Student: The target is a PIN domain-containing protein from a Candidatus Woesearchaeota archaeon: MNYFFDTYALIELIEGNEQYKKYFSETVITLRDNLAEMYYFLLKTYGEKKALFYCEKFSRIVVDFPLSAISKAMLFRYANKKKKLSYIDSFGYTYALEHDLAFVTGDRAFKGMKNVEIVR

The starting nanobody, numbered sequentially, is: QVQLVESGGGLVQAGGSLRLSCAASGYDFDDLDVGWYRQAPGKERELVAGIWSLVFTTYYADSVKGRFTISRDNAKNTVYLQMNSLKPEDTAVYYCAAFTLAPTRKTYWGQGTQVTVSS

The two are predicted to dock like this:
């Protein structure tokens, strides 16, 4: 099974959340924008050294989000505007759906959506 | 191409300890996830312990939690499995497995090392 980790999932993995240990043998990917969001969180929480370390490590699992995918992502965000989804989560989820990946998040706004695993 | 060499297996009495080593070469070790698997006679191969390359977290099967410890030494390109309080049920061939990072994730296996725990 192939998985897409959103920013929440990346941080939970870094922080050693036991619920994420099941993904050890699995293929995990993410987007550059998720790394930027992760970097900012780590910078605020742990300082620049830790933020740089994990950004460099996780760069190995970043995939490209093509310009052609923007319209699907933004149409999805617009269709779900009451859920107040971020641009980044809209990019990540629609990328995951397009590529038949499981979208791993802690955000309950995705509850009931196709290909979602909510792991807190 | 990743090459994995296990060592440290052998015969030990119940309650004893062994330390397995898995030396990796042919790939950037910092970018490998490494797991120890075991296969007992008549059983399926099972993941025993794992250590991520991306984070400092580890995985343990419930049957070995508290008794086994996985660790890595990146300077020596080696992963260790410290096995304490060994039981006859731990008797198996132990395999080191390495997984390259996404998006091109490949799995590599060592040849295995026998661990036998006598009562």

All structures and binding effects here are computed, not measured.

After W52N+A102G+R105H, does binding go down?

Tutor: No, predicted binding stays about level, so the start remains the incumbent. In CDR2, N52 gives up tryptophan's packing against target L13, Y23 and F24. In CDR3, H105 trades a hydrogen bond to the target's F24 backbone for bonds to S25 and T27, and P103 reaches target I29 and V63. Gains and losses may cancel.

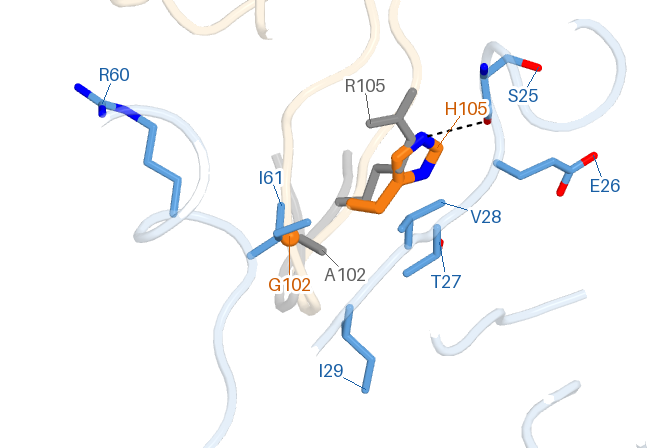
R105H and A102G near target S25, T27 and I61, with old side chains gray, new ones orange and target residues blue. Dashes in these pictures mark polar contacts in a single prediction; the text counts only contacts that most of the models share.

Student: Would you expect F99Y+A102G+R105H to destabilise the complex?

Tutor: No, it is predicted to be stabilised, making this the incumbent. The same CDR3 contacts appear, W52 stays, and Y99 extends its packing from target F24 to S25. G102 loses alanine's packing on target I61, but its flexibility may help the loop settle.

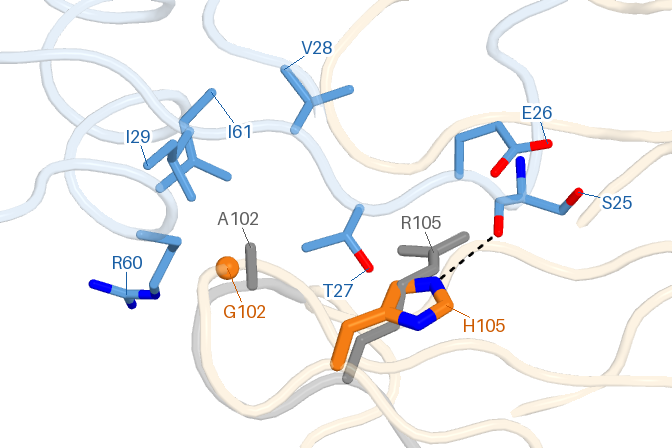
R105H and A102G beside target S25, E26, T27 and I61.

Student: Can D33K+F56P out-bind the incumbent?

Tutor: No, it falls short in the prediction. K33 in CDR1 adds hydrogen bonds to the backbone of target F24 and E26. However, P56 loses the packing on target F53, and binder S53 loses its backbone bond to target K57. Proline may distort CDR2.

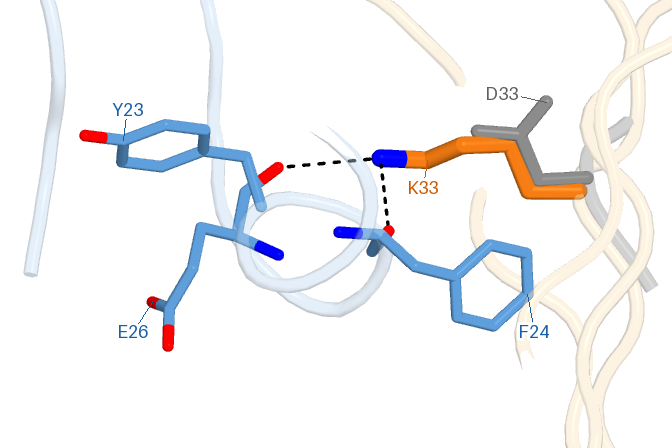
D33K beside target Y23, F24 and E26.

Student: How does W52N+H105Q look for binding?

Tutor: Very poor: predicted binding deteriorates sharply, with no reliable pose. Tryptophan's broad packing around target F24 and histidine's bonds to S25 and T27 are given up together. W52N appeared earlier without such damage, which casts suspicion on H105Q or the combination.

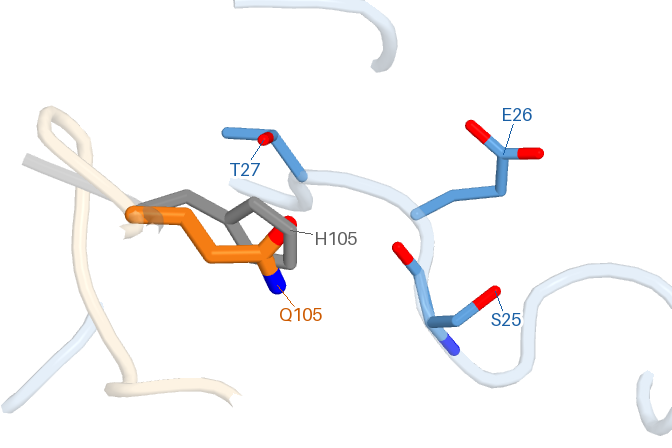
H105Q with target S25, E26 and T27.

Student: After D33N+V55T, does binding drop?

Tutor: No, predicted binding rises, and both are kept. Neutral N33 still rests on target F24 and now bonds to its backbone, plausibly because an amide can donate a hydrogen bond where aspartate cannot. T55, shaped much like valine, keeps target L13, I14 and F58 and adds Y54.

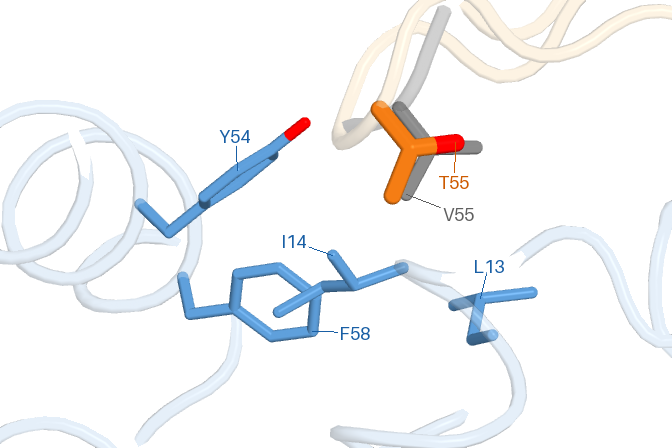
V55T among target L13, I14, Y54 and F58.

Student: Would you expect S53A+T107A to weaken the complex?

Tutor: No, the model favors it, and it becomes the incumbent. A53 keeps the backbone bond to target K57, which needs no hydroxyl, while position 107 has no lasting target contact either way. Binder D31 gains a salt bridge to K57, so the benefit may be indirect.

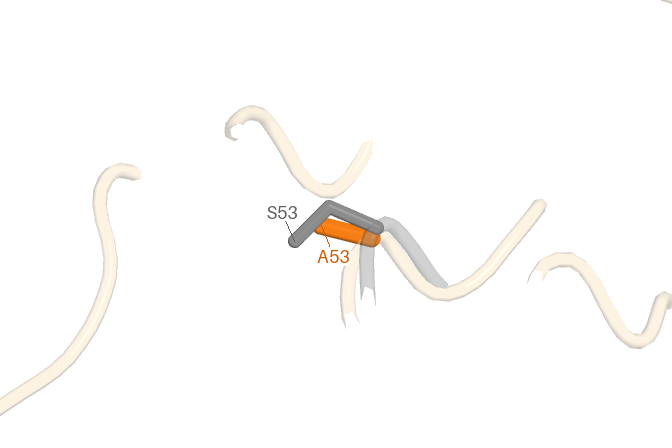
S53A, with no target residue close enough to draw.

Student: Can N33V+L54M beat the incumbent?

Tutor: No, it is predicted to fall far short, and no dependable pose emerges. Valine's side chain cannot make asparagine's bond to the target F24 backbone, and flexible methionine replaces a leucine seated against target K57, F58 and I61. Either could be responsible.

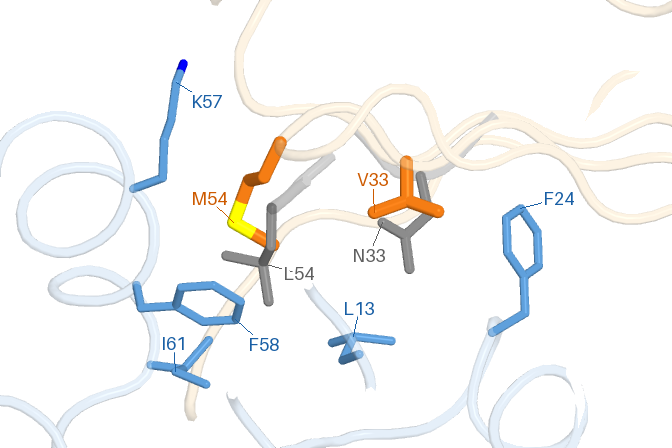
L54M and N33V with target L13, F24, K57, F58 and I61.

Student: How does L54Y+G102T look?

Tutor: Poor; computed binding deteriorates greatly. Y54 reaches target F53 but leaves I61, and T102 only brushes the target. Binder D30 and A53 lose their backbone bonds to target K57, and framework L47 leaves target F24. The larger side chains may push the binder out of position.

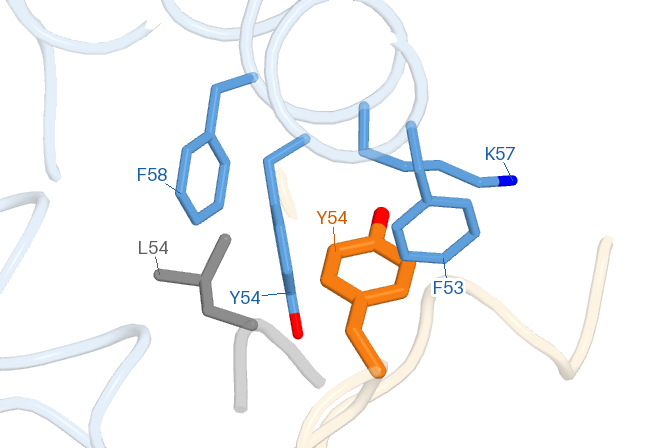
L54Y near target F53, Y54, K57 and F58, with the old binder laid onto the new pose.

Student: After W52N+F56S, does binding go down?

Tutor: No, it goes up in the prediction, and both carry forward. N52 again surrenders tryptophan's packing, and S56 replaces a ring that by now only grazes the target. Binder D30 and D31 lose their links to target K57, but Y59 gains packing on target Y20, and Y60 a backbone bond to target K21. Shedding two bulky rings may let CDR2 settle toward that helix; evidently the effect of W52N depends on its surroundings.

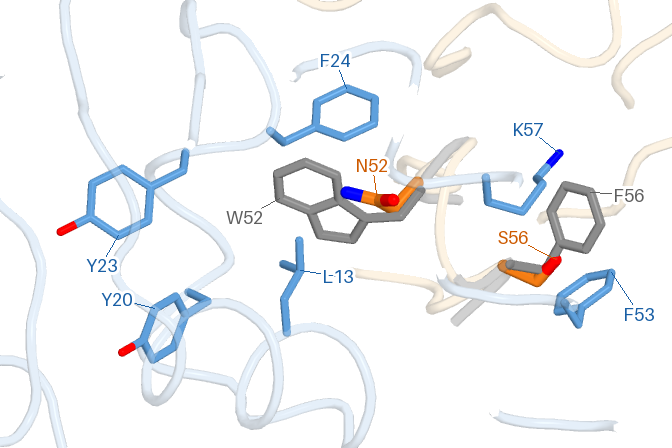
W52N and F56S near target L13, Y23, F24, F53 and K57.

Student: Would you expect D31E+L54F+T55V to destabilise the complex?

Tutor: Yes, the predicted destabilisation is large. E31 keeps the salt bridge to target R60, and F54 adds target L13, but V55 loses L13 and F58. The A53 bond to target K57 and L101's packing on R60 also vanish. The ring may crowd its neighbours.

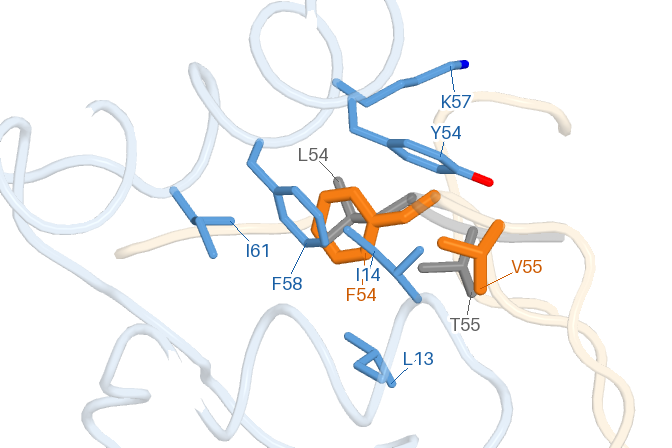
L54F and T55V among target L13, I14, Y54, K57, F58 and I61.

Student: Can D31E+Y59F out-bind the incumbent?

Tutor: No, its modelled binding is weaker. The longer E31 loses the salt bridge to target R60, and F59, lacking the hydroxyl, keeps target K21 and F24 but loses Y20. Binder A53 and L54 also lose contacts with target K57. Both replacements are conservative, yet both shed contacts.

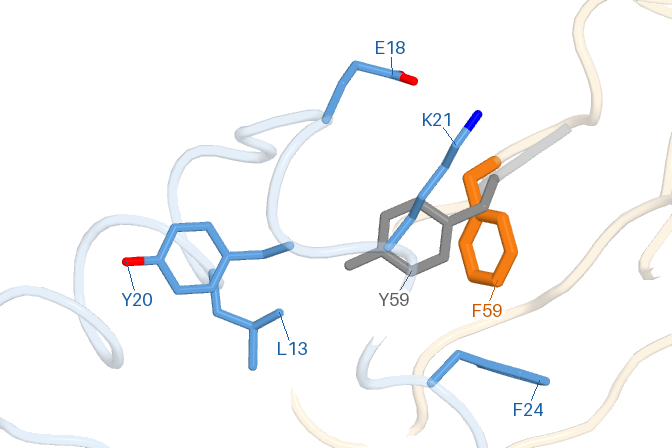
Y59F beside target Y20, K21 and F24.

Student: How does D31E+L54V+P103L look?

Tutor: Poor, with a large predicted loss. E31 holds target R60 this time, and L103 matches proline's contacts with target I29 and V63. The shorter V54 no longer reaches target I61, and A53 loses its bond to K57, suggesting that valine underfills the site.

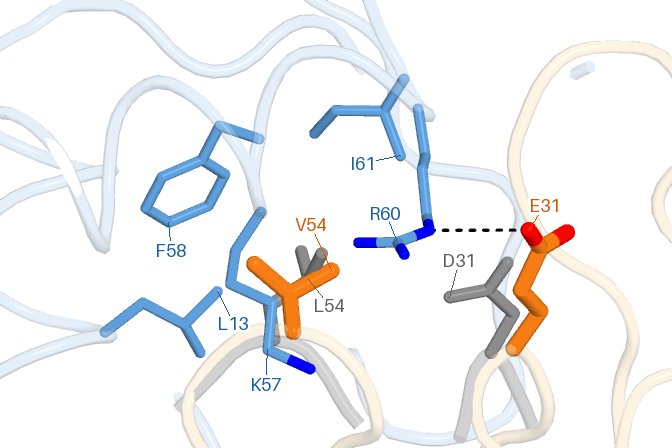
L54V and D31E near target K57, F58, R60 and I61.

Student: After Y59E+G102Q, does binding fall?

Tutor: Yes, steeply in the prediction, leaving no trustworthy pose. Glutamate puts a charge where a ring lay against target Y20, K21 and F24. Glutamine adds bulk where glycine sat close to target T27, I29 and I61. Either change could disrupt the fit.

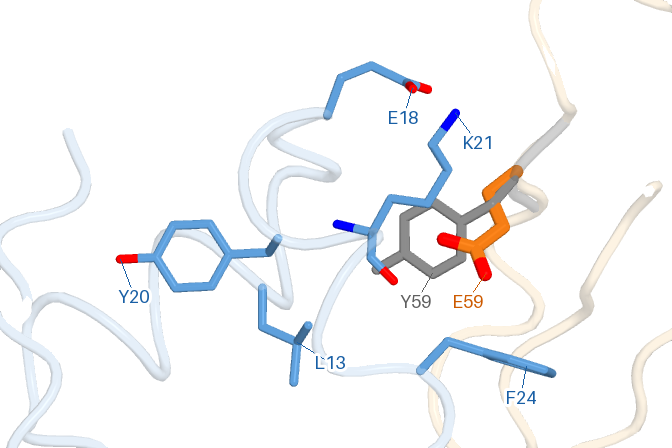
Y59E near target Y20, K21 and F24, with the variant laid onto the earlier design's pose.

Student: Would you expect D31S+V34L+L54F to loosen the complex?

Tutor: Yes, it is predicted to be much less stable. S31 reduces the salt bridge with target R60 to a hydrogen bond, although binder D28 supplies another bridge. L34, like valine, hardly meets target F24. F54 adds contact with R60, but A53 again loses target K57, L101 loses R60 and Y59 loses Y20. Extra contact at 54 need not mean a better fit.

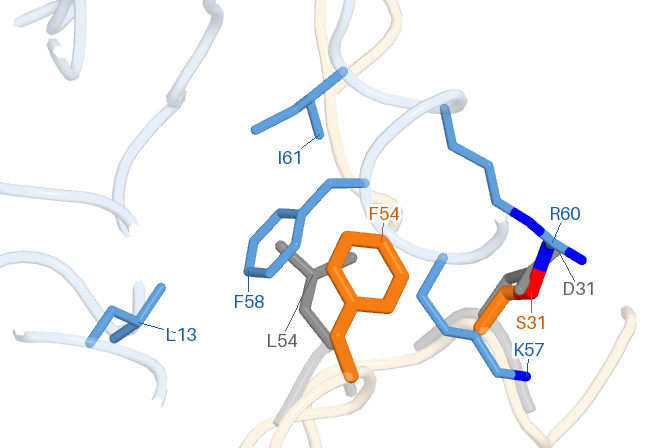
L54F and D31S near target K57, F58, R60 and I61.

Student: Can T57V+P103I+T104N out-bind the incumbent?

Tutor: Yes, it is predicted to, and it takes over. Nonpolar V57 packs against target G16, which threonine only skimmed. I103 keeps target I29 but loses V63, and position 104 stays without a lasting contact. These small shifts explain the gain only partly.

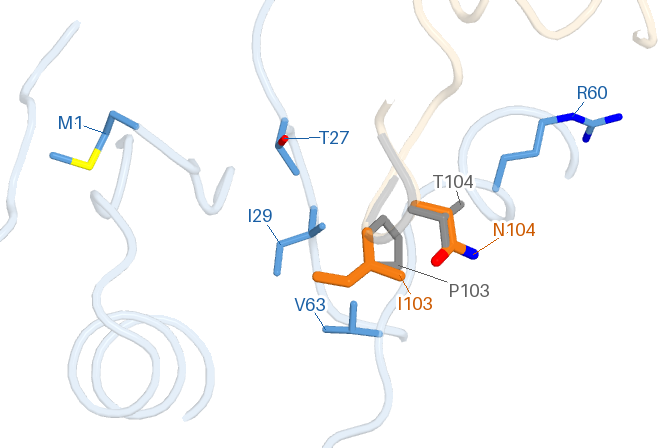
P103I and T104N near target T27, I29, R60 and V63.

Student: How does V34L+G35D look?

Tutor: Very poor; predicted binding collapses, without a credible pose. Both original residues lie at the fringe of target F24. Added bulk and a charge may be hard to accommodate beside that ring, or may disturb the nanobody's own packing.

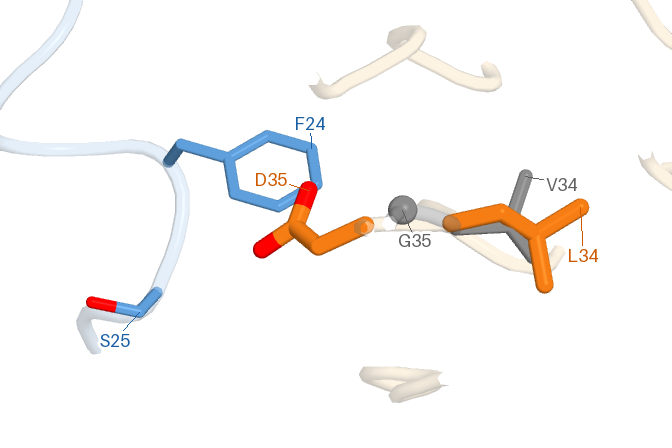
G35D and V34L near target F24 and S25, with the variant laid onto the earlier design's pose.

Student: After N33D+Y99F+H105R, does binding go down?

Tutor: Yes, predicted binding drops, so the incumbent stays. With these starting residues restored, D33 loses the bond to the target F24 backbone, while F99 packs as tyrosine does. R105 bonds to the backbone of target F24, S25 and E26 but loses the bond to T27. Its extra bonds apparently do not compensate.

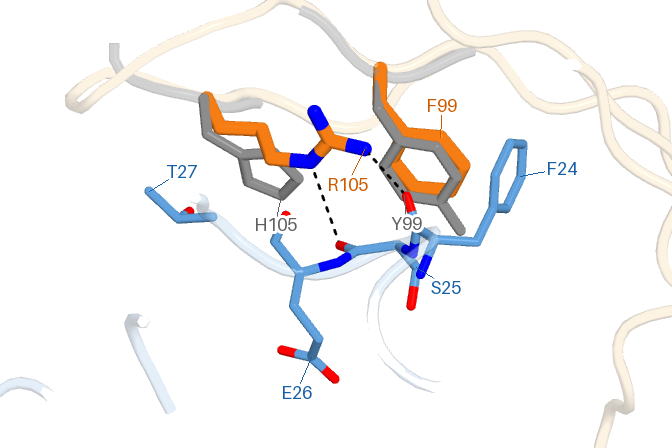
H105R and Y99F beside target F24, S25, E26 and T27.

Student: Which design is best overall, and what does this target want?

Tutor: The variant that adds T57V+P103I+T104N is best, predicted to bind far better than the start, with a confidently modelled interface: QVQLVESGGGLVQAGGSLRLSCAASGYDFDDLNVGWYRQAPGKERELVAGINALTSVTYYADSVKGRFTISRDNAKNTVYLQMNSLKPEDTAVYYCAAYTLGINHKAYWGQGTQVTVSS

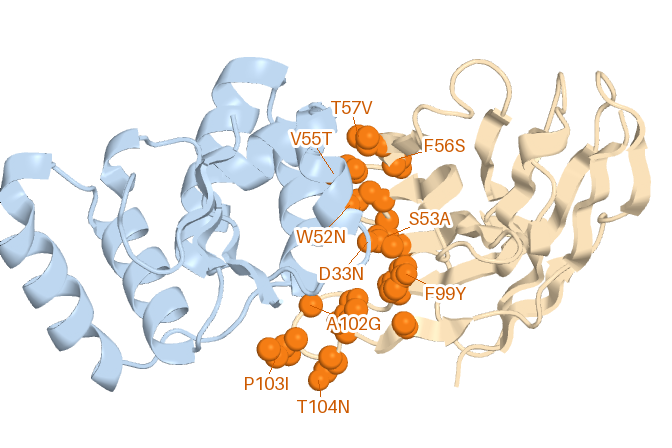
The final complex, with the target pale blue, the binder pale orange and side chains that differ from the start as orange spheres.

The replacements come in groups, so individual preferences are inferences. The predictions favor surrounding target F24 with binder L47, the aromatic Y59 and Y99, and N33, whose neutral amide can bond to the backbone. Y59 also covers target Y20 and K21, while H105 hydrogen-bonds to target S25 and T27.

On the target's hydrophobic patch, they favor leucine at binder 54 against F58 and I61, and compact T55 against L13, I14 and F58. Binder D31 supplies a short acidic partner for target R60, with L101 packed alongside. Nonpolar V57 and I103 meet target G16 and I29. Small polar residues at binder 52 and 56 do well as a pair.

The predictions disfavor every variant that replaces L54, D31 or Y59, enlarges G102, puts proline at 56, or crowds binder positions 34 and 35.